The target was a putative ester cyclase from Kribbella: MDHETAEDFYRRYMERCNAHRFDELDEFVHQDVRINDEPAGLDQYAAGLRAMVAPFVDYRWQVLELLVDGDRLAARFNDTGVLRDGRKLETQEFAVYHLDDGKIAEVRGVWVKADTSVLNQLDDA

The starting binder was a nanobody (VHH), numbered sequentially along its chain: QVQLVESGGGLVQVGGSLRLSCVVSGSTINNAVIGWYRQAPGKRREMVADILMFGMTIYAGSVKGRFTISRDNAKKTSYLQMNNVKPEDTGVYYCRLASDSAYWGQGTQVTVSS

Here is the predicted structure of the unmutated complex.
């Protein structure tokens, strides 16, 4: 997959994720997707994303960087979320993907460990 | 048949500590959201702490700095370390696993006495 096609694919995928339309990921993600080296499947992947955003009134992934090498993608994000009590979260996330036949077949993700107690406090004094 | 079993609840004095455990059977926890919720009498069940899909942790404001969530994927176990407990921490603590569906344990009672 060339770089421009991969960027368009990933942009559309992230738009779907940021719309929180996790039951409509079959366009981008294989039914047999693996997560962090474990068999999972699309239903588990979608449920995980739903559960991830559920504590938040709003949650967004902002792509800061996308690297493409053939059928592999690596993305760095700034994740922002607003909890129901108004506290704001901001952290970075990395994900590495392997595409097979134009869809995500593997994903490995990690967030950058920061002092989440500081990030979970509102700095609005 | 995914099952979650909480343990470690009981009576604890104000300012004390308690460690809750949640053992999961019938599923891996490696790729799941796993967390702890609590319900005091007459109140809604509320989130206490969650470990999200890629390991990010979030805490309710009322427990931040006092409670720590962790997990051991090999043992299929999540832990909630409760330090400096307060009377308002009294309630039934439930483990929650979100994988292909949402699963709940039966709960463990924590009672903070003055």
């Amino acid at each position: 997959m060339d770089h421009e096609t991969a960027e368009d694919f990933y942009r559309r995928y992230m738009e779907r994720c940021n719309a929180h339309r996790f039951d409509e990921l079959d366009e981008f993600v294989h039914q047999d997707v693996r997560i962090n080296d474990e068999p999972a499947g699309l239903d588990q992947y979608a449920a995980g994303l739903r559960a991830m955003v559920a504590p938040f009134v709003d949650y967004r992934w902002q792509v800061l960087e996308l690297l493409v090498d053939g059928d592999r993608l690596a993305a760095r994000f700034n994740d922002t979320g607003v909890l129901r009590d108004g506290r704001k979260l901001e952290t970075q996330e990395f994900a590495v993907y392997h595409l097979d036949d134009g869809k995500i077949a593997e994903v490995r993700g990690v967030w950058v460990k920061a002092d989440t107690s500081v990030l979970n406090q509102l700095d609005d004094a | 048949q995914v099952q979650l079993v909480e343990s470690g609840g009981g009576l604890v004095q104000v300012g004390g500590s308690l460690r809750l455990s949640c053992v999961v059977s019938g599923s891996t926890i490696n790729n799941a959201v796993i967390g702890w919720y609590r319900q005091a009498p007459g109140k809604r069940r509320e989130m206490v702490a969650d470990i999200l899909m890629f390991g990010m942790t979030i805490y309710a404001g009322s427990v931040k700095g006092r409670f720590t969530i962790s997990r051991d994927n090999a043992k299929k176990t999540s832990y909630l370390q409760m330090n400096n407990v307060k009377p308002e921490d009294t309630g039934v603590y439930y483990c929650r696993l979100a994988s292909d569906s949402a699963y709940w344990g039966q709960g463990t009672q924590v009672t903070v006495s003055s």

All structures and effects described here are computational predictions, and none has been confirmed by experiment.

The first candidate carried L52W/S99V. In the starting binder, Leu52 of CDR2 rested on target Met52, while Ser99 of CDR3 grazed target Gln44 and Ala47. Predicted affinity decreased, and the starting design remained the parent. The candidate could not be placed reliably on the target. Tryptophan may have been too bulky for the leucine's space, but the valine could also have contributed.

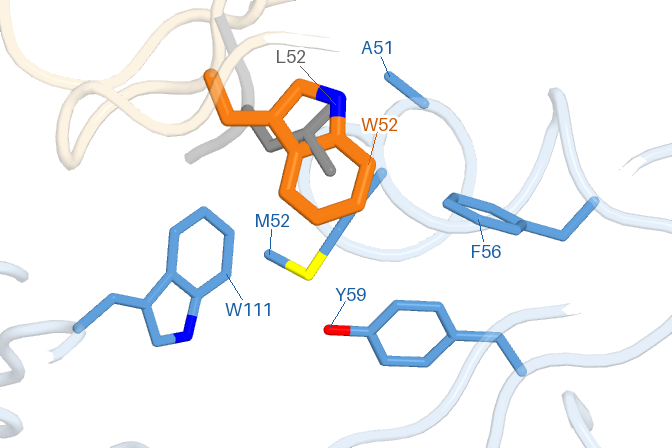
L52W beside target Ala51, Met52 and Phe56, with the old side chain in gray, the new one in orange and target residues in blue. In every panel, a dashed line is a polar contact in that particular model; the discussion ignores those that don't recur across predictions.

N31L/S99L/D100R altered CDR1 and CDR3 together. Binder Asn31 had hydrogen-bonded to the backbone of target Ile35 and lain against Ile35 and Glu38, while binder Ser99 and Asp100 only brushed the target helix around Ala47. The predicted effect was strongly positive, and this candidate became the parent. In a shifted pose, Leu31 met target Ile35 and Gln44, Leu99 settled on target Gln44 and Ala47, and Arg100 leaned on Gln44 while forming a salt bridge with target Asp43. Added nonpolar contact and a complementary charge probably suited this acidic helix, although their shares could not be separated.

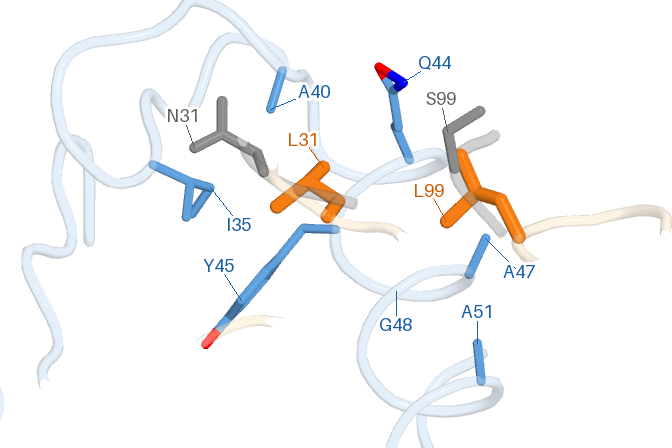
N31L/S99L near target Ile35, Gln44 and Ala47.

The next candidate was T28P/L31R/G55P. The parent's Thr28 skimmed target Gln44, its Leu31 lay on target Ile35 and Gln44, and its Gly55 hardly reached target Trp111. By the model, the candidate was far less likely to bind, and it was discarded. No dependable pose emerged. Prolines restrict the backbone and may have distorted either loop, while arginine brought charge to a partly nonpolar site.

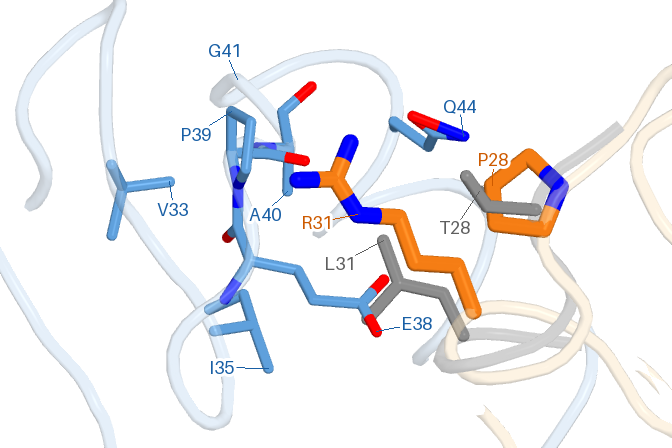
T28P/L31R laid onto the parent's pose, near target Ile35, Glu38 and Gln44.

In N30F/G55D, the substitutions replaced binder Asn30, which lay against target Glu38, and Gly55, at the fringe of target Trp111. The pair was predicted to stabilize the complex and was carried forward. Phe30 covered target Ile35 as well as Glu38, and its backbone hydrogen-bonded to target Gln44, although binder Leu99 lost touch with that glutamine. Asp55 stayed as peripheral as the glycine. The ring's broader surface was the more visible explanation, but an effect of aspartate on the loop remained possible.

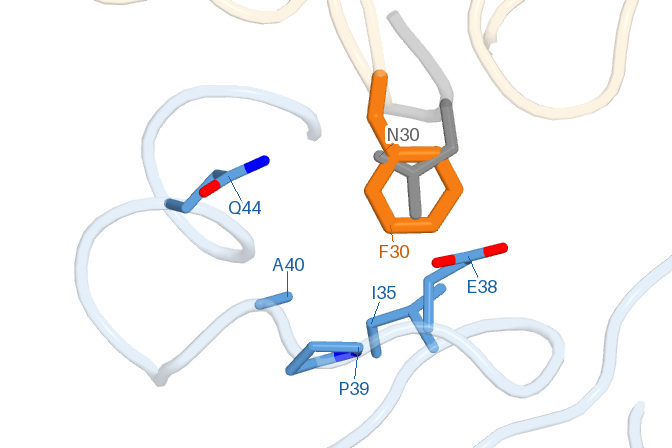
N30F beside target Ile35, Glu38 and Gln44.

L99M/R100K made conservative changes in CDR3, where Leu99 touched target Ala47 and Arg100 paired with target Asp43. Predicted affinity fell, so the parent was kept. Met99 still met Ala47, but Lys100 also lay against that alanine and formed no salt bridge. In CDR1, Thr28 took over the hydrogen bond to target Gln44 from Phe30, which gained contact with target Ala40. Positive charge alone seemed insufficient at position 100; arginine's longer reach and broad guanidinium group may have been needed to engage Asp43.

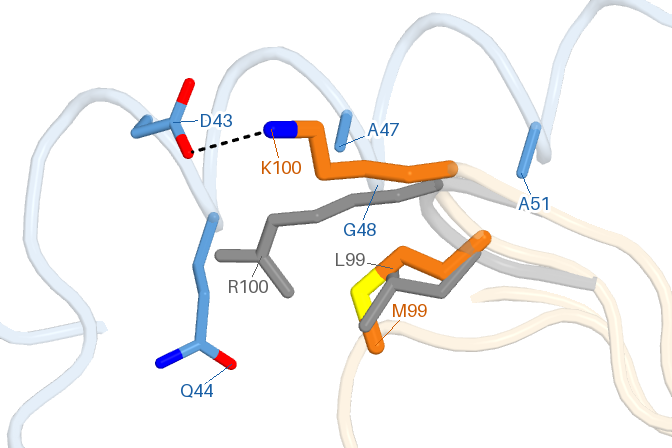
L99M/R100K near target Asp43, Gln44 and Ala47.

F30Y/Y59N/L99I touched all three binder loops. Phe30 had contacted target Ile35, Glu38 and Gln44, the backbone of Tyr59 had hydrogen-bonded to target Arg87, and Leu99 had rested on target Ala47. The predicted effect was negative, and none of the substitutions was retained. Tyr30 lay on target Glu38 and Ala40, away from Ile35, and hydrogen-bonded to Gln44. Asn59 preserved the backbone bond, and Ile99 reached target Gly48 as well as Ala47. With so much preserved, the contacts offered no clear explanation.

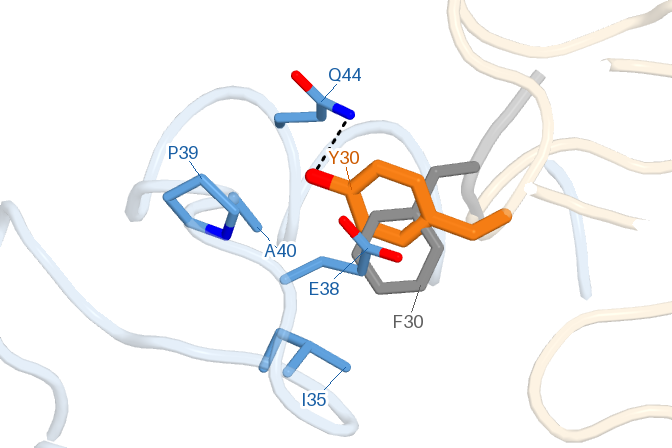
F30Y beside target Ile35, Glu38, Ala40 and Gln44.

V33W/F54T enlarged one binder residue and shrank another. Val33 of CDR1 sat on target Ala51, while Phe54 of CDR2 nestled among target Ile35, Asn36, Gly109 and Trp111, its backbone hydrogen-bonded to the tryptophan. This combination was predicted to destabilize the complex severely and was dropped. The nanobody adopted a different pose, with Trp33 against target Met52, Pro55, Phe56 and Trp111, and Thr54 against target Leu89. Losing an aromatic anchor while crowding a small site plausibly undid the original fit.

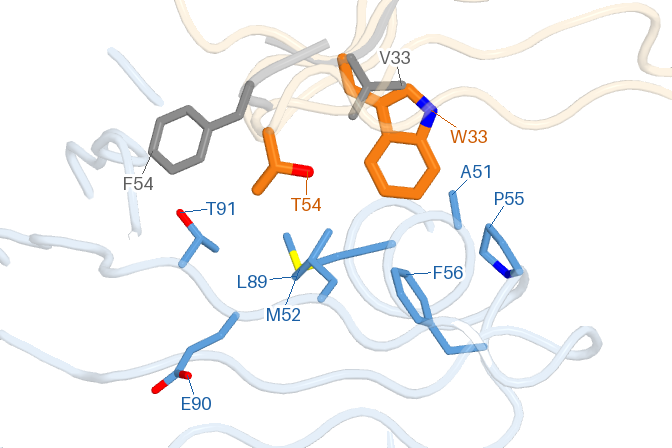
V33W/F54T with the parent laid onto the new pose, near target Met52, Pro55, Phe56 and Leu89.

Another candidate combined L31D/D55E/Y59F. In the parent, Leu31 contacted target Ile35 and Gln44, Asp55 grazed target Trp111, and Tyr59 bonded through its backbone to target Arg87. Predicted affinity dropped sharply, and the parent stood. The pose was too uncertain to interpret. The other substitutions were conservative, so suspicion fell on a carboxylate placed beside target Ile35, on an already acidic surface. As with Arg31, however, the charged residue was never tested alone.

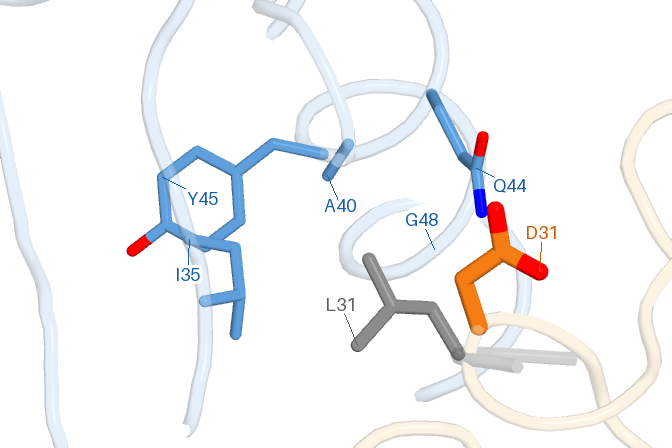
L31D laid onto the parent's pose, near target Ile35, Ala40 and Gln44.

F30N/I58L/R100D restored two starting residues and swapped an isoleucine for its isomer. Binder Phe30 had engaged target Ile35, Glu38 and Gln44, Ile58 had spanned target Phe56 and Leu83, and Arg100 had paired with target Asp43. The model rated the candidate less likely to bind, and it was set aside. Asn30 hydrogen-bonded to Glu38 but left Ile35, Leu58 kept only target Phe56, and Asp100 could not replace the salt bridge. Binder Leu52 and Met53 also shed nonpolar contacts. A new hydrogen bond from framework Lys64 to the backbone of target Thr116 apparently did not offset these losses.

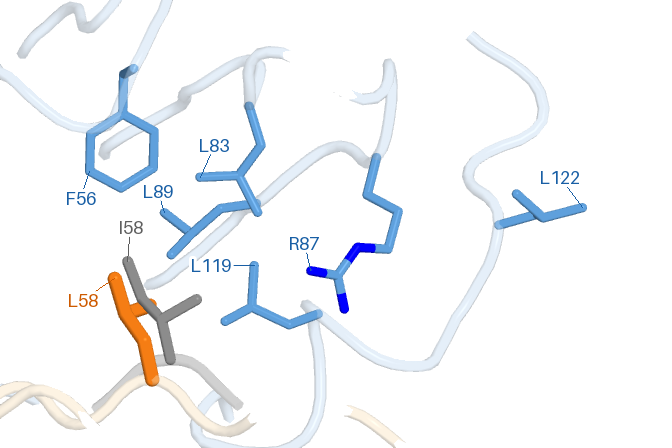
I58L beside target Phe56 and Leu83.

With F30R/L52P/L99I, the binder gave up Phe30 near target Ile35 and Glu38, Leu52 on target Met52 and Phe56, and Leu99 on target Ala47. The predicted effect was strongly negative, leaving the parent unchanged. No trustworthy arrangement was found, so there was no evidence that Arg30 paired with Glu38. Proline may have disrupted the strand entering CDR2, besides removing a well-placed leucine.

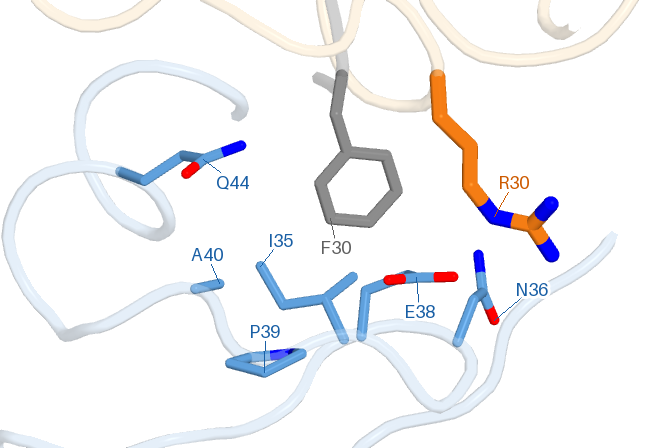
F30R near target Ile35, Glu38 and Ala40.

V33T/M56F changed binder Val33, which touched target Ala51, and Met56, which lay on target Leu89 and Trp111. Predicted affinity increased, and the candidate became the new parent. Thr33, similar in shape to valine, kept the Ala51 contact and added a hydrogen bond to its backbone. Binder Phe56 retained the methionine's partners and extended to target Thr91, Ala114 and Thr116. In CDR1, Phe30 moved from target Ile35 toward Ala40, and Thr28 replaced it in bonding to target Gln44. Both the added hydroxyl and the broad ring could have helped, each building on an existing contact.

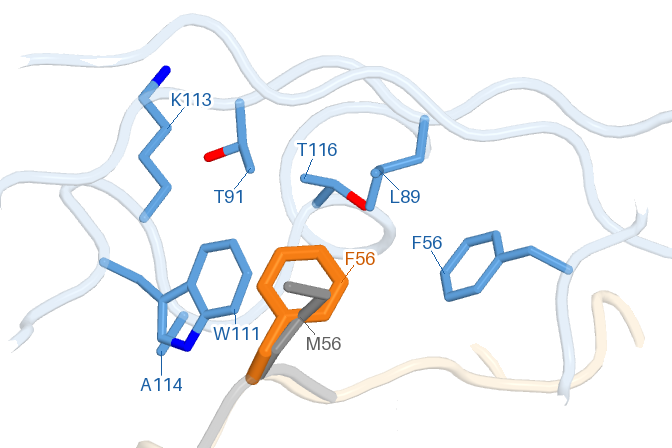
M56F among target Leu89, Thr91, Trp111, Ala114 and Thr116.

F54H/L99I/R100H followed. Binder Phe54 occupied the site lined by target Ile35, Asn36, Gly109 and Trp111, Leu99 now met both target Gln44 and Ala47, and Arg100 bridged to target Asp43. The candidate was much less likely to bind, according to the model, and was not kept. His54 hydrogen-bonded to Asn36 and the Gly109 backbone but lost Ile35. Ile99 kept the leucine's partners, while His100 touched Asp43 without a salt bridge. Binder Met53 lost its backbone bond to target Trp111, and binder Phe56 withdrew from target Thr91 and Thr116. The new polar bonds seemed poor compensation for the lost nonpolar contact and charge pair.

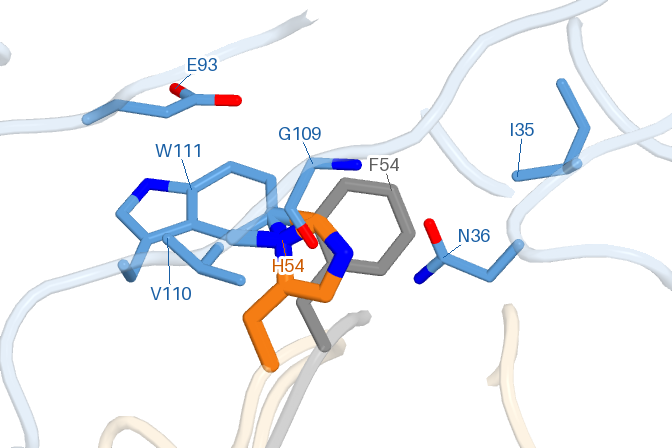
F54H beside target Ile35, Asn36, Gly109 and Trp111.

F56L/I58V trimmed two CDR2 side chains. Binder Phe56 had stretched from target Leu89 and Trp111 to Thr91, Ala114 and Thr116, and Ile58 had contacted target Phe56 and Leu83. The substitutions were predicted to destabilize the complex, and the parent was retained. Leu56 reached only Leu89 and Trp111, as methionine had, and Val58 kept only Leu83. Both remained hydrophobic, which suggested that size and shape also mattered here.

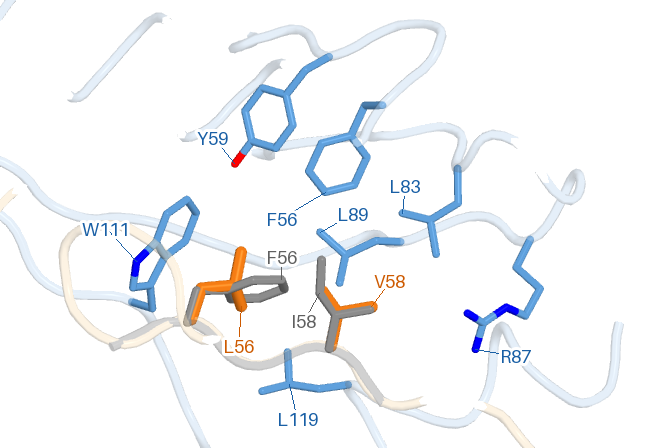
F56L/I58V near target Phe56, Leu83, Leu89 and Trp111.

F30L/D55L introduced leucines in place of binder Phe30, which lay on target Glu38 and Ala40, and Asp55, which skirted target Trp111 and Ala114. A large decrease in predicted affinity ruled the candidate out. Leu30 kept the ring's partners and gained a backbone bond to target Gln44, while Leu55 made no lasting contact. Binder Thr28 lost its bond to Gln44, and Thr33 no longer pressed on target Ala51. These modest changes did not account for the size of the effect, though leucine may have fitted the CDR2 turn poorly.

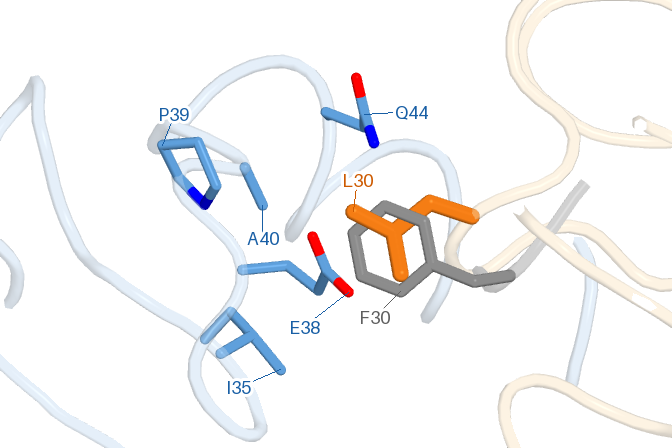
F30L beside target Glu38, Ala40 and Gln44.

In F30K/F56R, basic residues replaced binder Phe30, on target Glu38 and Ala40, and binder Phe56, in the patch around target Leu89 and Trp111. The pair was predicted to destabilize the complex greatly and was rejected. Lys30 formed a salt bridge with Glu38 and a hydrogen bond to the backbone of target Pro39. Arg56 hydrogen-bonded to target Tyr59 and touched target Thr91 and Trp111, but abandoned Leu89, Ala114 and Thr116. Binder Thr28 also released target Gln44. Charged groups are costly to strip of water, and their new bonds probably could not repay the loss of both rings.

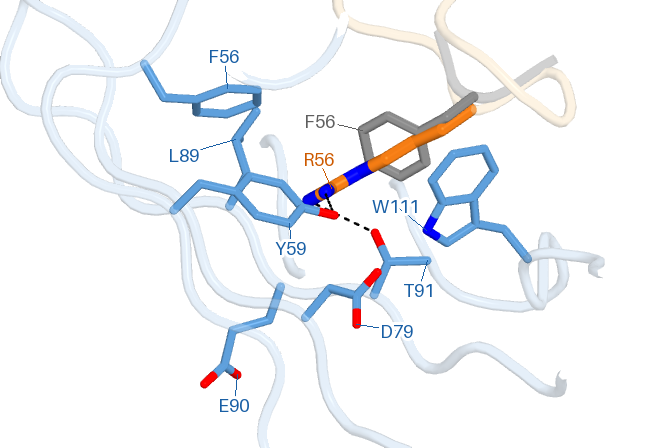
F56R near target Tyr59, Leu89, Thr91 and Trp111.

L52Y/Y59R/L99Y replaced binder Leu52, on target Met52 and Phe56, Tyr59, backbone-bonded to target Arg87, and Leu99, on target Gln44 and Ala47. The predicted effect was markedly negative, and the parent again stood. Tyr52 traded target Phe56 for Pro55, and Arg59 kept the backbone bond but brought a like charge toward Arg87. Tyr99 added hydrogen bonds to Gln44 and contact with target Gly48, while binder Thr28 and Arg100 lost their hold on Gln44. The larger rings may have displaced useful neighbors, although contacts gained here and by binder Phe30 and Met53 left the cause unclear.

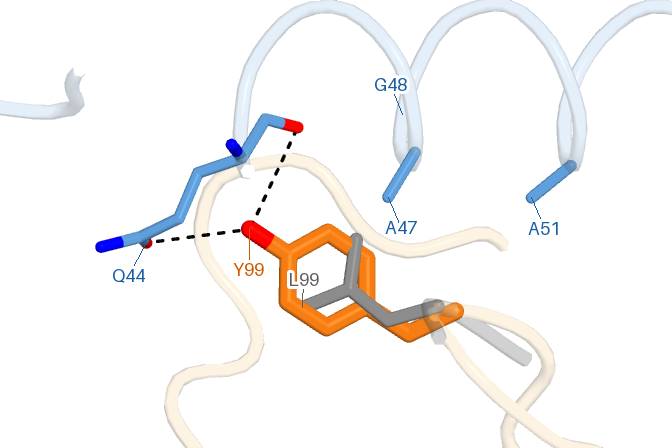
L99Y beside target Gln44, Ala47 and Gly48.

F30N/F56R again removed binder Phe30 from target Glu38 and Ala40, and binder Phe56 from the patch around target Leu89 and Trp111. Predicted affinity decreased, and the parent was kept. Asn30 only brushed target Ile35 and Glu38, and Arg56 contacted just target Thr91 and Trp111, so reduced coverage was the likely cause. The decline was milder than with F30K/F56R, which differed only at position 30. In this background, lysine thus appeared less favorable than asparagine despite its salt bridge.

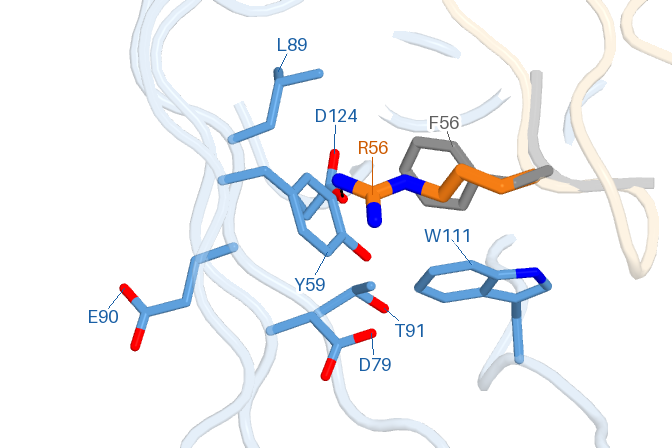
F56R near target Leu89, Thr91 and Trp111.

The best design overall carried N30F/N31L/V33T/G55D/M56F/S99L/D100R. Its modelled interface was confident, and it was predicted to be far more likely to bind than the starting nanobody.

Its sequence was: QVQLVESGGGLVQVGGSLRLSCVVSGSTIFLATIGWYRQAPGKRREMVADILMFDFTIYAGSVKGRFTISRDNAKKTSYLQMNNVKPEDTGVYYCRLALRSAYWGQGTQVTVSS

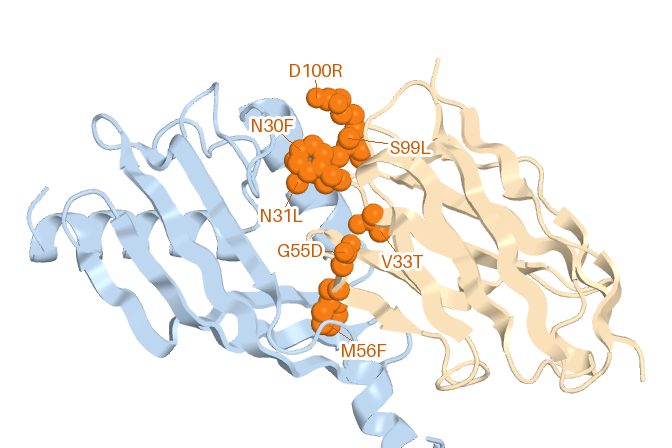
The whole final complex, with the target in pale blue, the binder in pale orange and side chains that differ from the start as orange spheres.

For this target, the predictions favored a closely fitted, nonpolar CDR2. Binder Phe54 occupied the site between target Ile35 and Trp111, and binder Phe56 covered the patch around target Leu89 and Trp111. Leu52, Met53 and Ile58 of the binder supplied flexible or branched hydrophobic contact across target Met52, Phe56 and Leu83. Backbone hydrogen bonds from this loop to target Trp111, Ala114 and Arg87 completed the fit, along with a bond from binder Thr57 to target Asp115. Binder Asp55 had little contact, yet no candidate that replaced it was favored.

In CDR1, the model preferred phenylalanine at 30 over target Glu38 and Ala40, leucine at 31 against target Ile35, and a small threonine at 33 bonding to the backbone of target Ala51. In CDR3, it preferred leucine at 99 on target Gln44 and Ala47, and arginine at 100 to reach target Asp43. Because substitutions always came in groups, these preferences remained inferences. The predictions argued against charge at binder positions 30, 31 and 56, bulky rings at 33, 52 and 99, prolines in CDR1 and CDR2, and trading a well-seated phenylalanine for new polar bonds.